Q: The target is a type II toxin-antitoxin system HicA family toxin from Nostocales: MGKLRVLSAREVCRILEENGFVQVRQRGSHIMMQMQTEDSTITVPIPNYEELRIGTLRSIIRQSGLPRVLFEVT

The starting binder is a nanobody: QVQLQESGGGLVQAGGSLRLSCAASGYTDSIKNTGWYRQAPGKEREFVAAINRFGGTAYADSVKGRFTISRDNAKNTVYLQMNSLKPEDTAVYYCAAITSIGQLDYDYWGQGTQVTVSS

The predicted pose of the binder on its target:
């Protein structure tokens, strides 16, 4: 399991957008990213920080269902 | 700046269809994502559907299977095809555009178009 990158909200949102997520208009301090599934919608709230803490990034990856490798150091 | 103008709203009977249009003008190349939102009286504005620059789409669960978002890049216009309409779909429908992914400060809104679904 590789080392996670140090990522901003903007960088995480770009990774999610490239992998099937769509940013939706939202209120408050979180950016909402959504991906449509056959039966429902996966919604991942992204705190708008220039550097996400590791625990927050792990939570985002888990909620997104995307492969961890997309967020790892290359 | 980006300006958005909705059209296509109106009165329709339950089970009917409408197509909403969102025409964009100004710095339209800056648009990354366009979406539809709606607000019924006494309720908060809620997400309906969005389409991003890659053609990816998202829908609220309440409209999935009945509504379809699409885009005509040549006309800078995003459409919402609304089928099998229900009285609970009654709301003012707003078009919104996002010009910077991962940022909160770049949202643009139209003035809204009324959709009324009678039973």
């Amino acid at each position: 399991m590789g080392k996670l990158r140090v990522l901003s909200a903007r960088e995480v949102c770009r990774i999610l957008e490239e992998n099937g997520f769509v940013q939706v208009r939202q209120r408050g301090s979180h950016i909402m990213m959504q991906m449509q599934t056959e039966d429902s919608t996966i919604t991942v709230p992204i705190p708008n920080y220039e550097e996400l803490r590791i625990g927050t990034l792990r939570s985002i990856i888990r909620q997104s269902g995307l492969p961890r490798v997309l967020f790892e150091v290359t | 700046q980006v300006q958005l103008q909705e059209s296509g709203g109106g009165l329709v009977q339950a089970g009917g269809s409408l197509r909403l249009s969102c025409a964009a003008s100004g710095y339209t190349d800056s648009i990354k994502n366009t979406g539809w939102y709606r607000q019924a009286p006494g309720k908060e504005r809620e997400f309906v559907a969005a389409i991003n620059r890659f053609g990816g789409t998202a829908y609220a669960d309440s409209v999935k299977g009945r509504f379809t978002i699409s885009r005509d890049n040549a006309k800078n216009t995003v459409y919402l095809q609304m089928n099998s309409l229900k009285p609970e779909d009654t709301a003012v429908y707003y078009c919104a555009a996002i010009t910077s992914i991962g940022q909160l400060d770049y949202d643009y809104w139209g003035q809204g178009t009324q959709v009324t679904v009678s039973s």

How does it sit on the target?

A: All structures and outcomes here are computed, not measured, and reflect how a prediction model judges each interface. Numbering is sequential along each chain.

The nanobody gathers around a target strand. Its N33, G102 and Q103 hydrogen-bond to target Q23, and its A58 and F47 rest against target V22 and V24. Binder R53, F54 and I101 meet a neighboring target helix around E17.

Q: N52 in CDR2 hydrogen-bonds to the backbone of target F21 and touches V22. How does N52W change binding?

A: It sharply erodes predicted binding, and no reliable pose emerges. Tryptophan probably cannot fit where the small amide reaches the target backbone.

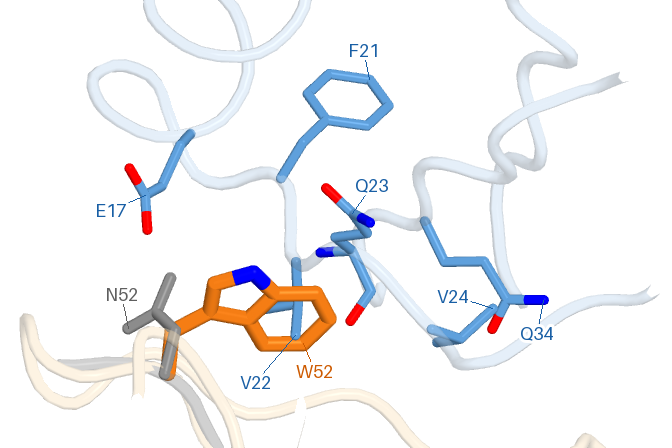
N52W laid onto the earlier pose near target F21 and V22, with the old side chain gray, the new one orange and target residues blue. In every panel, a dashed line is a polar contact in that particular model; the text counts only contacts that most of the models share.

Q: A58 in CDR2 rests against target V22. What does A58Y do to affinity?

A: It lowers predicted affinity greatly. The model cannot place this mutant with confidence, perhaps because the ring needs far more room than alanine's methyl group.

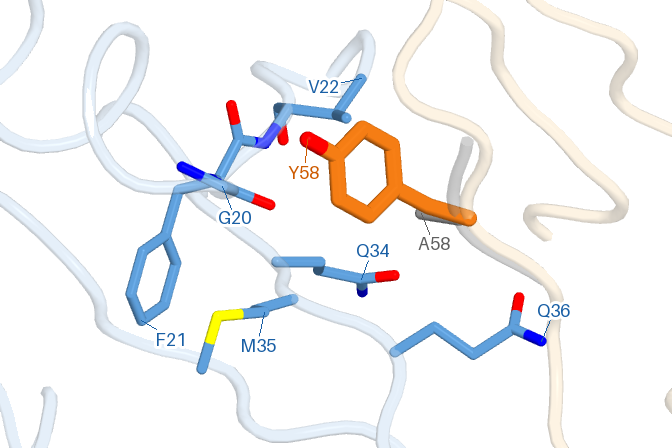
A58Y laid onto the earlier pose near target V22, Q34 and Q36.

Q: K32 in CDR1 grazes target E17. Is K32Y predicted to improve on the incumbent, the best design so far?

A: No, it is a step backward, with an uncertain pose. Lysine's positive charge may help near the glutamate even without close contact.

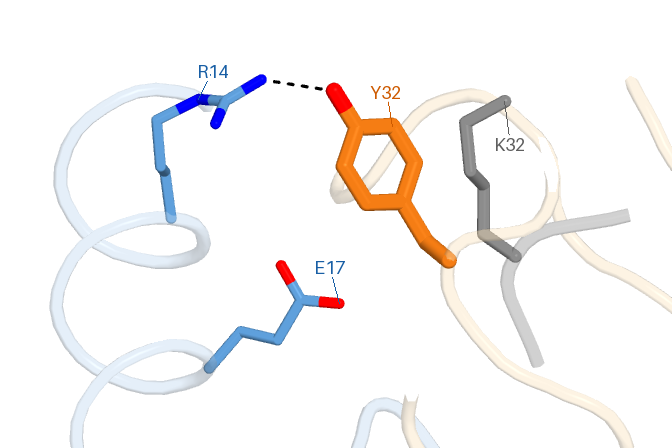
K32Y with target R14 and E17.

Q: S100 in CDR3 has no steady target contact. Would S100G mature affinity?

A: No, computed affinity erodes, and the placement is unreliable. No lost contact explains this, though glycine may loosen the loop.

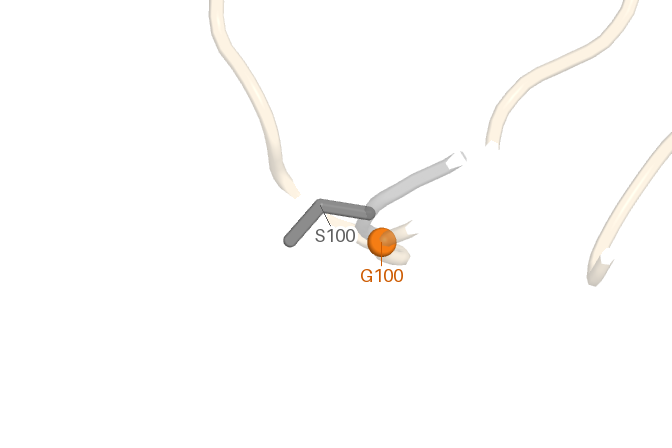
S100G, with no target residue close enough to draw.

Q: How does N52Y, replacing the asparagine that meets target F21 and V22, change binding?

A: It severely erodes modelled binding and leaves the pose unresolved. As with tryptophan, the likely trouble is aromatic bulk at a compact polar contact.

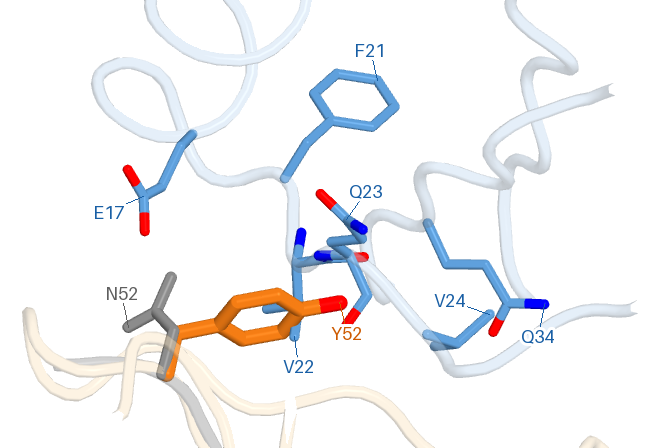
N52Y laid onto the earlier pose near target F21 and V22.

Q: What does S100I, at the serine with no steady partner, do to affinity?

A: It raises predicted affinity and is carried forward. I100 lies against target R10, although binder L104 loses target I31. Isoleucine probably reaches the arginine's hydrocarbon stem, which serine and glycine are too short to cover.

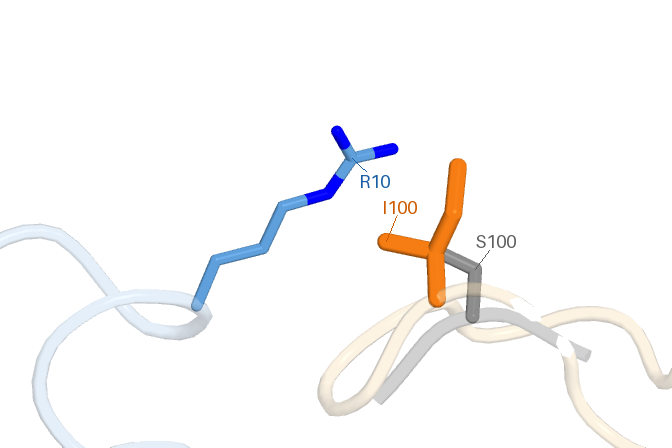
S100I with target R10.

Q: G102 in CDR3 hydrogen-bonds through its backbone to target Q23. Is G102E predicted to beat the incumbent?

A: No, it is a large step backward, with no dependable pose. Adding a side chain may keep the backbone from approaching Q23.

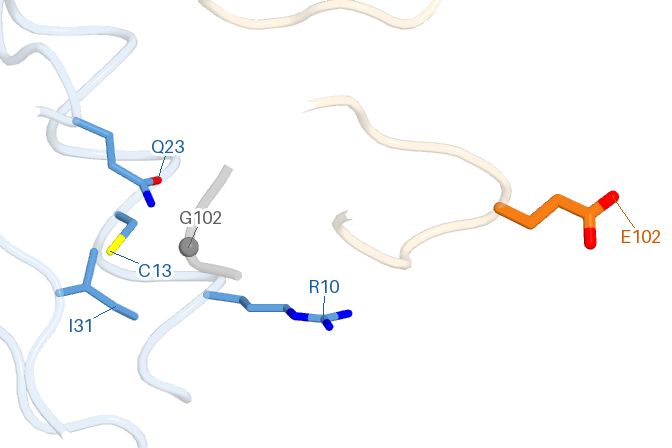
G102E laid onto the earlier pose near target C13, Q23 and I31.

Q: N33 in CDR1 hydrogen-bonds to the backbone of target Q23. Is N33L an affinity-maturing replacement?

A: No, it erodes predicted affinity. Leucine touches Q23 but cannot supply that bond, which probably helps align the interface: binder N52, A58 and I98 also lose their packing against target V22, Q34 and Q23, respectively.

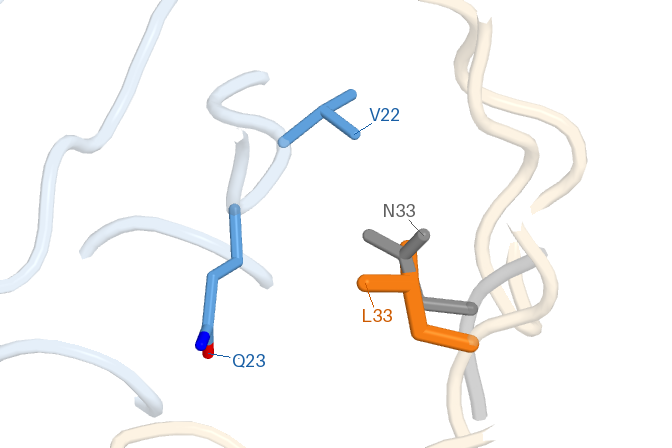
N33L with target V22 and Q23.

Q: R53 in CDR2 forms a salt bridge with target E17. How does R53K change binding?

A: It weakens predicted binding. Lysine keeps the charge but only brushes E17, suggesting that the bridge depends on arginine's reach and broad guanidinium group.

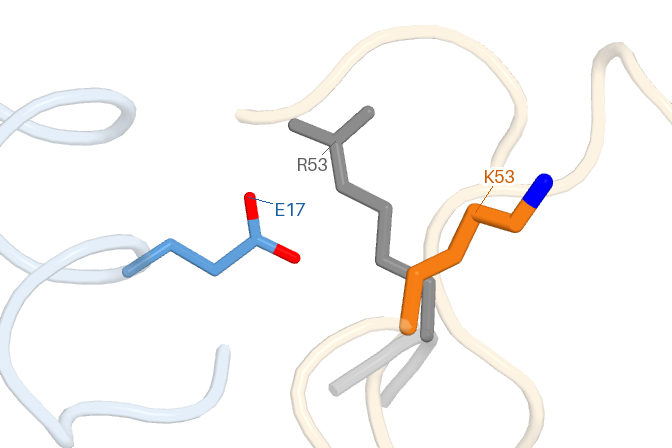
R53K with target E17.

Q: What does N33H, at the asparagine bonded to target Q23, do to affinity?

A: It lowers computed affinity steeply, and the model finds no convincing placement. Histidine can form hydrogen bonds, but its ring probably has an unsuitable size or geometry here.

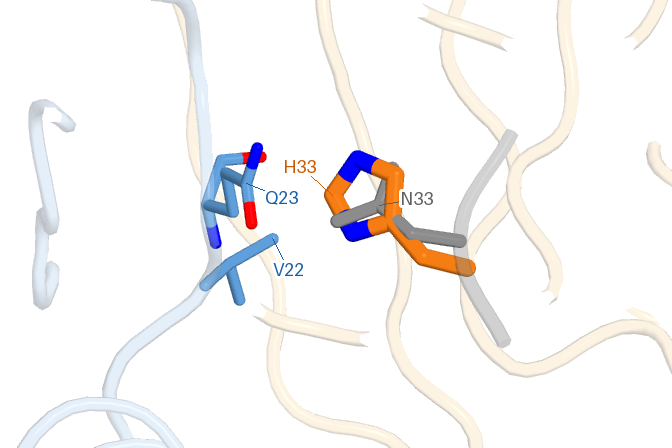
N33H with target V22 and Q23.

Q: Y106 in CDR3 skims the target from Q23 to Q26. Is Y106R a predicted improvement?

A: No, it falls far behind the incumbent, and its pose is doubtful. A positive charge near target R25 could be unfavorable, or the ring itself may matter.

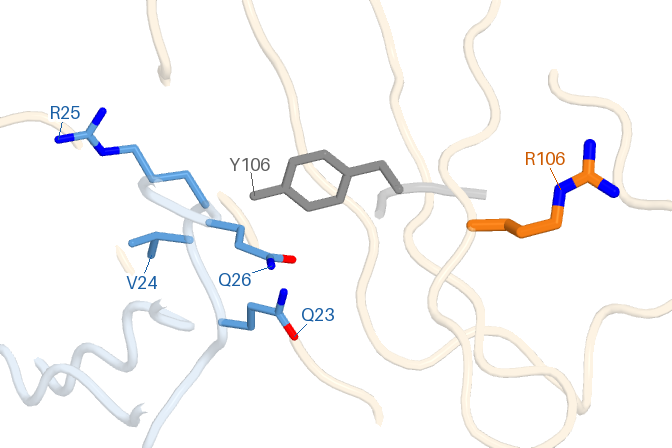
Y106R with target Q23, V24, R25 and Q26.

Q: Would Y106E, at the same lightly touching tyrosine, mature affinity?

A: No, predicted affinity erodes badly, again without a trustworthy pose. Since both charges fail, the loss of the ring is the likelier cause. It may support the shape of CDR3.

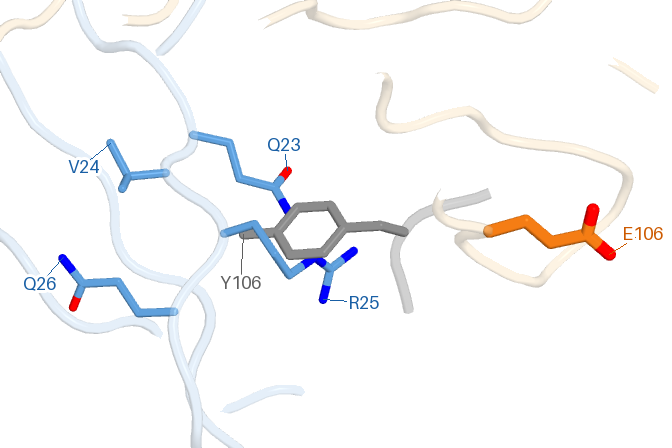
Y106E with target Q23, V24, R25 and Q26.

Q: I98 in CDR3 sits against target Q23. How does I98L change binding?

A: It boosts predicted binding and joins S100I in the incumbent. Leucine keeps the Q23 contact, while binder L104 regains target I31 and binder D105 hydrogen-bonds to target Q26. Moving the side chain's branch point may let the loop settle better.

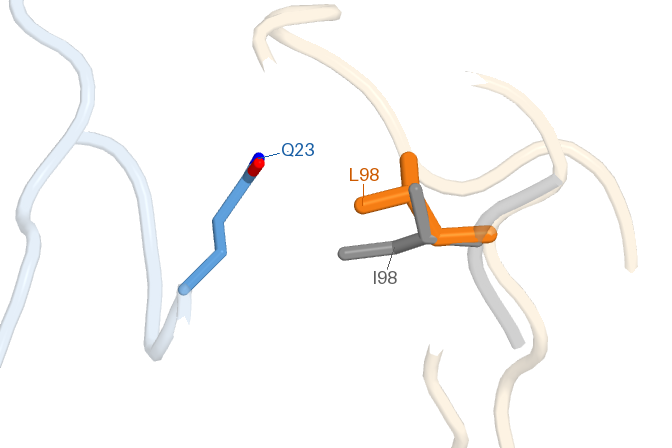
I98L with target Q23.

Q: What does G102T, at the glycine whose backbone bonds to target Q23, do to affinity?

A: It lowers expected affinity drastically, and the complex cannot be modelled confidently. Small, neutral threonine fails as glutamate does, suggesting a need for glycine's minimal size or backbone freedom.

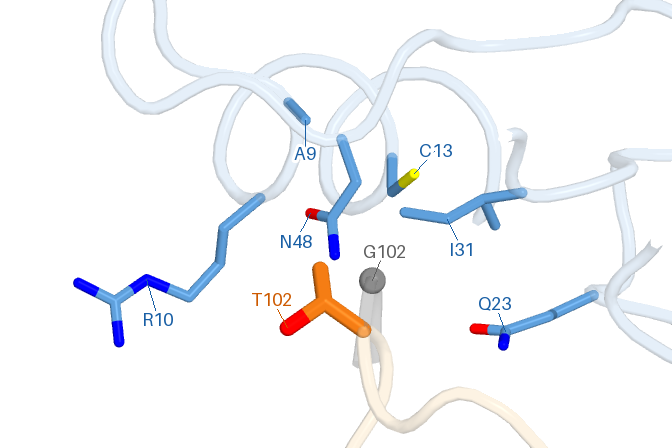
G102T with target C13, Q23 and I31.

Q: L104 in CDR3 contacts target Q26, S29, I31 and N48. Is L104P predicted to improve on the incumbent?

A: No, it is roughly equal, so leucine stays. Proline keeps only N48, and binder F47 and D105 lose their contacts with target R25 and Q26. The contacts do not explain why this costs so little.

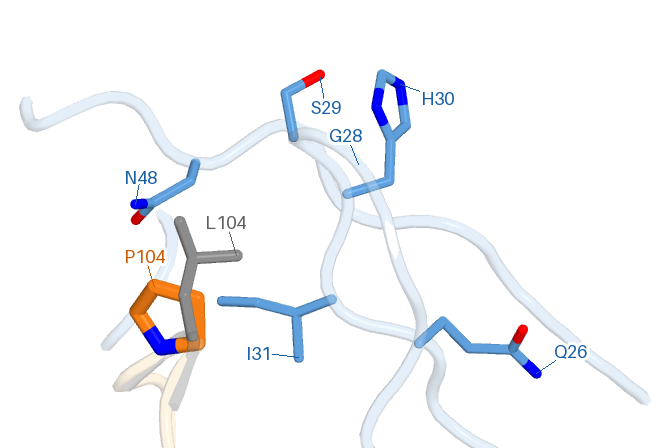
L104P with target Q26, S29, I31 and N48.

Q: G56 in CDR2 just reaches target V22. Would G56D count as affinity maturation?

A: Yes, it matures predicted affinity and is kept. Aspartate rests against target G20, so the gain may come from covering more of that loop, with no new salt bridge apparent.

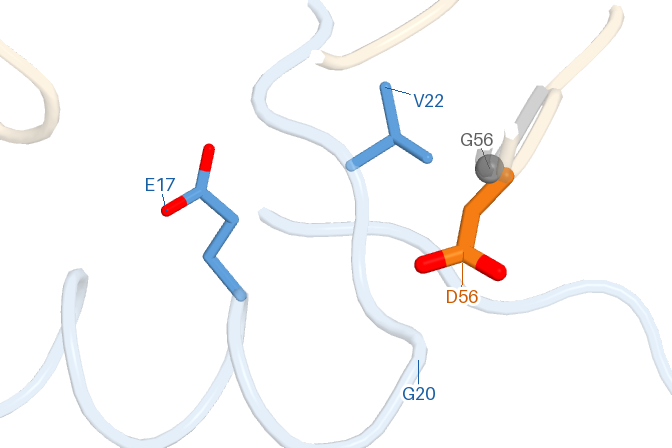
G56D with target E17, G20 and V22.

Q: I101 in CDR3 lies against C13 and E17 on the target helix. How does I101R change binding?

A: It heavily erodes predicted binding. Arginine finds no steady partner, binder R53 loses its bridge to target E17, and binder N52 and I100 lose their packing against target V22 and R10. A long, charged side chain probably disrupts the close fit along the helix.

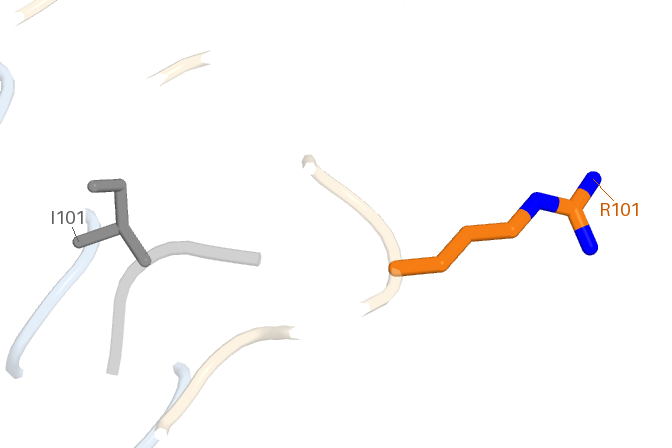
I101R, with the old binder laid onto the new pose and no target residue close enough to draw.

Q: In the incumbent, L104 touches target Q26, S29 and N48. What does L104I do to affinity?

A: It raises predicted affinity and is retained. I104 nestles against target S29, H30 and I31, and its backbone hydrogen-bonds to R25. In the binder framework, Y37 shifts its hydrogen bond from the backbone of target V24 to that of R25, and E44 gains a salt bridge with target R27. Binder N52 and A58 lose their packing against target V22 and Q34, but a better fit along the target loop seems to outweigh that.

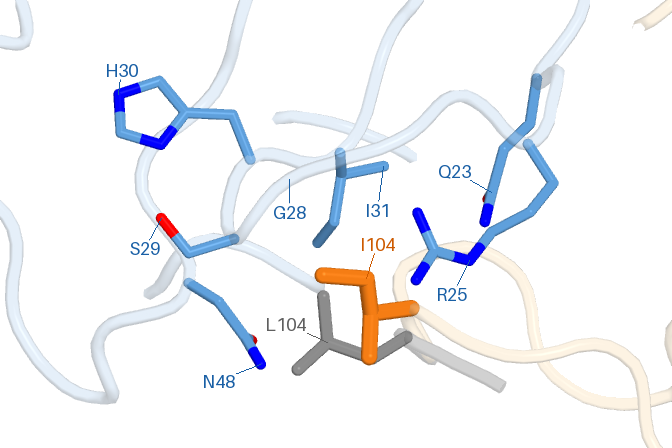
L104I with target R25, S29, H30 and I31.

Q: Which design ranks highest overall?

A: The mutant carrying G56D, I98L, S100I and L104I, predicted to bind far better than the start: QVQLQESGGGLVQAGGSLRLSCAASGYTDSIKNTGWYRQAPGKEREFVAAINRFGDTAYADSVKGRFTISRDNAKNTVYLQMNSLKPEDTAVYYCAALTIIGQIDYDYWGQGTQVTVSS

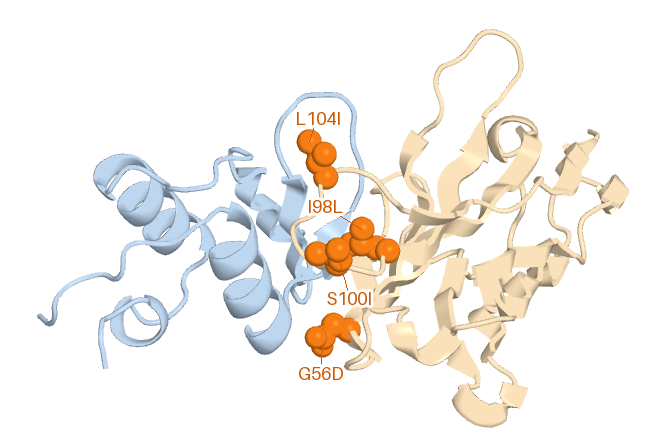
The final complex, with the target pale blue, the binder pale orange and side chains that differ from the start as orange spheres.

Q: What does this target want from a binder?

A: The predictions favor a close fit around the target strand from V22 to V24. On the binder, that means asparagines at 33 and 52 to bond to the target backbone, a small alanine at 58, and glycine at 102, whose backbone joins that of Q103 in holding target Q23.

Along the target helix, they favor arginine at binder position 53 for E17, with nonpolar packing from F54, I100 and I101. Shape matters in CDR3, where leucine is preferred at 98 but isoleucine at 104. Binder D56 adds contact at target G20, while E44 and D105 offer negative charges to target R27 and R25.

The predictions argue against aromatic bulk at binder positions 52 and 58, a side chain at 102, arginine at 101, and a charge in place of the Y106 ring. Even replacements that keep polarity or charge, such as N33H and R53K, are disfavored where a precise bond appears to be needed.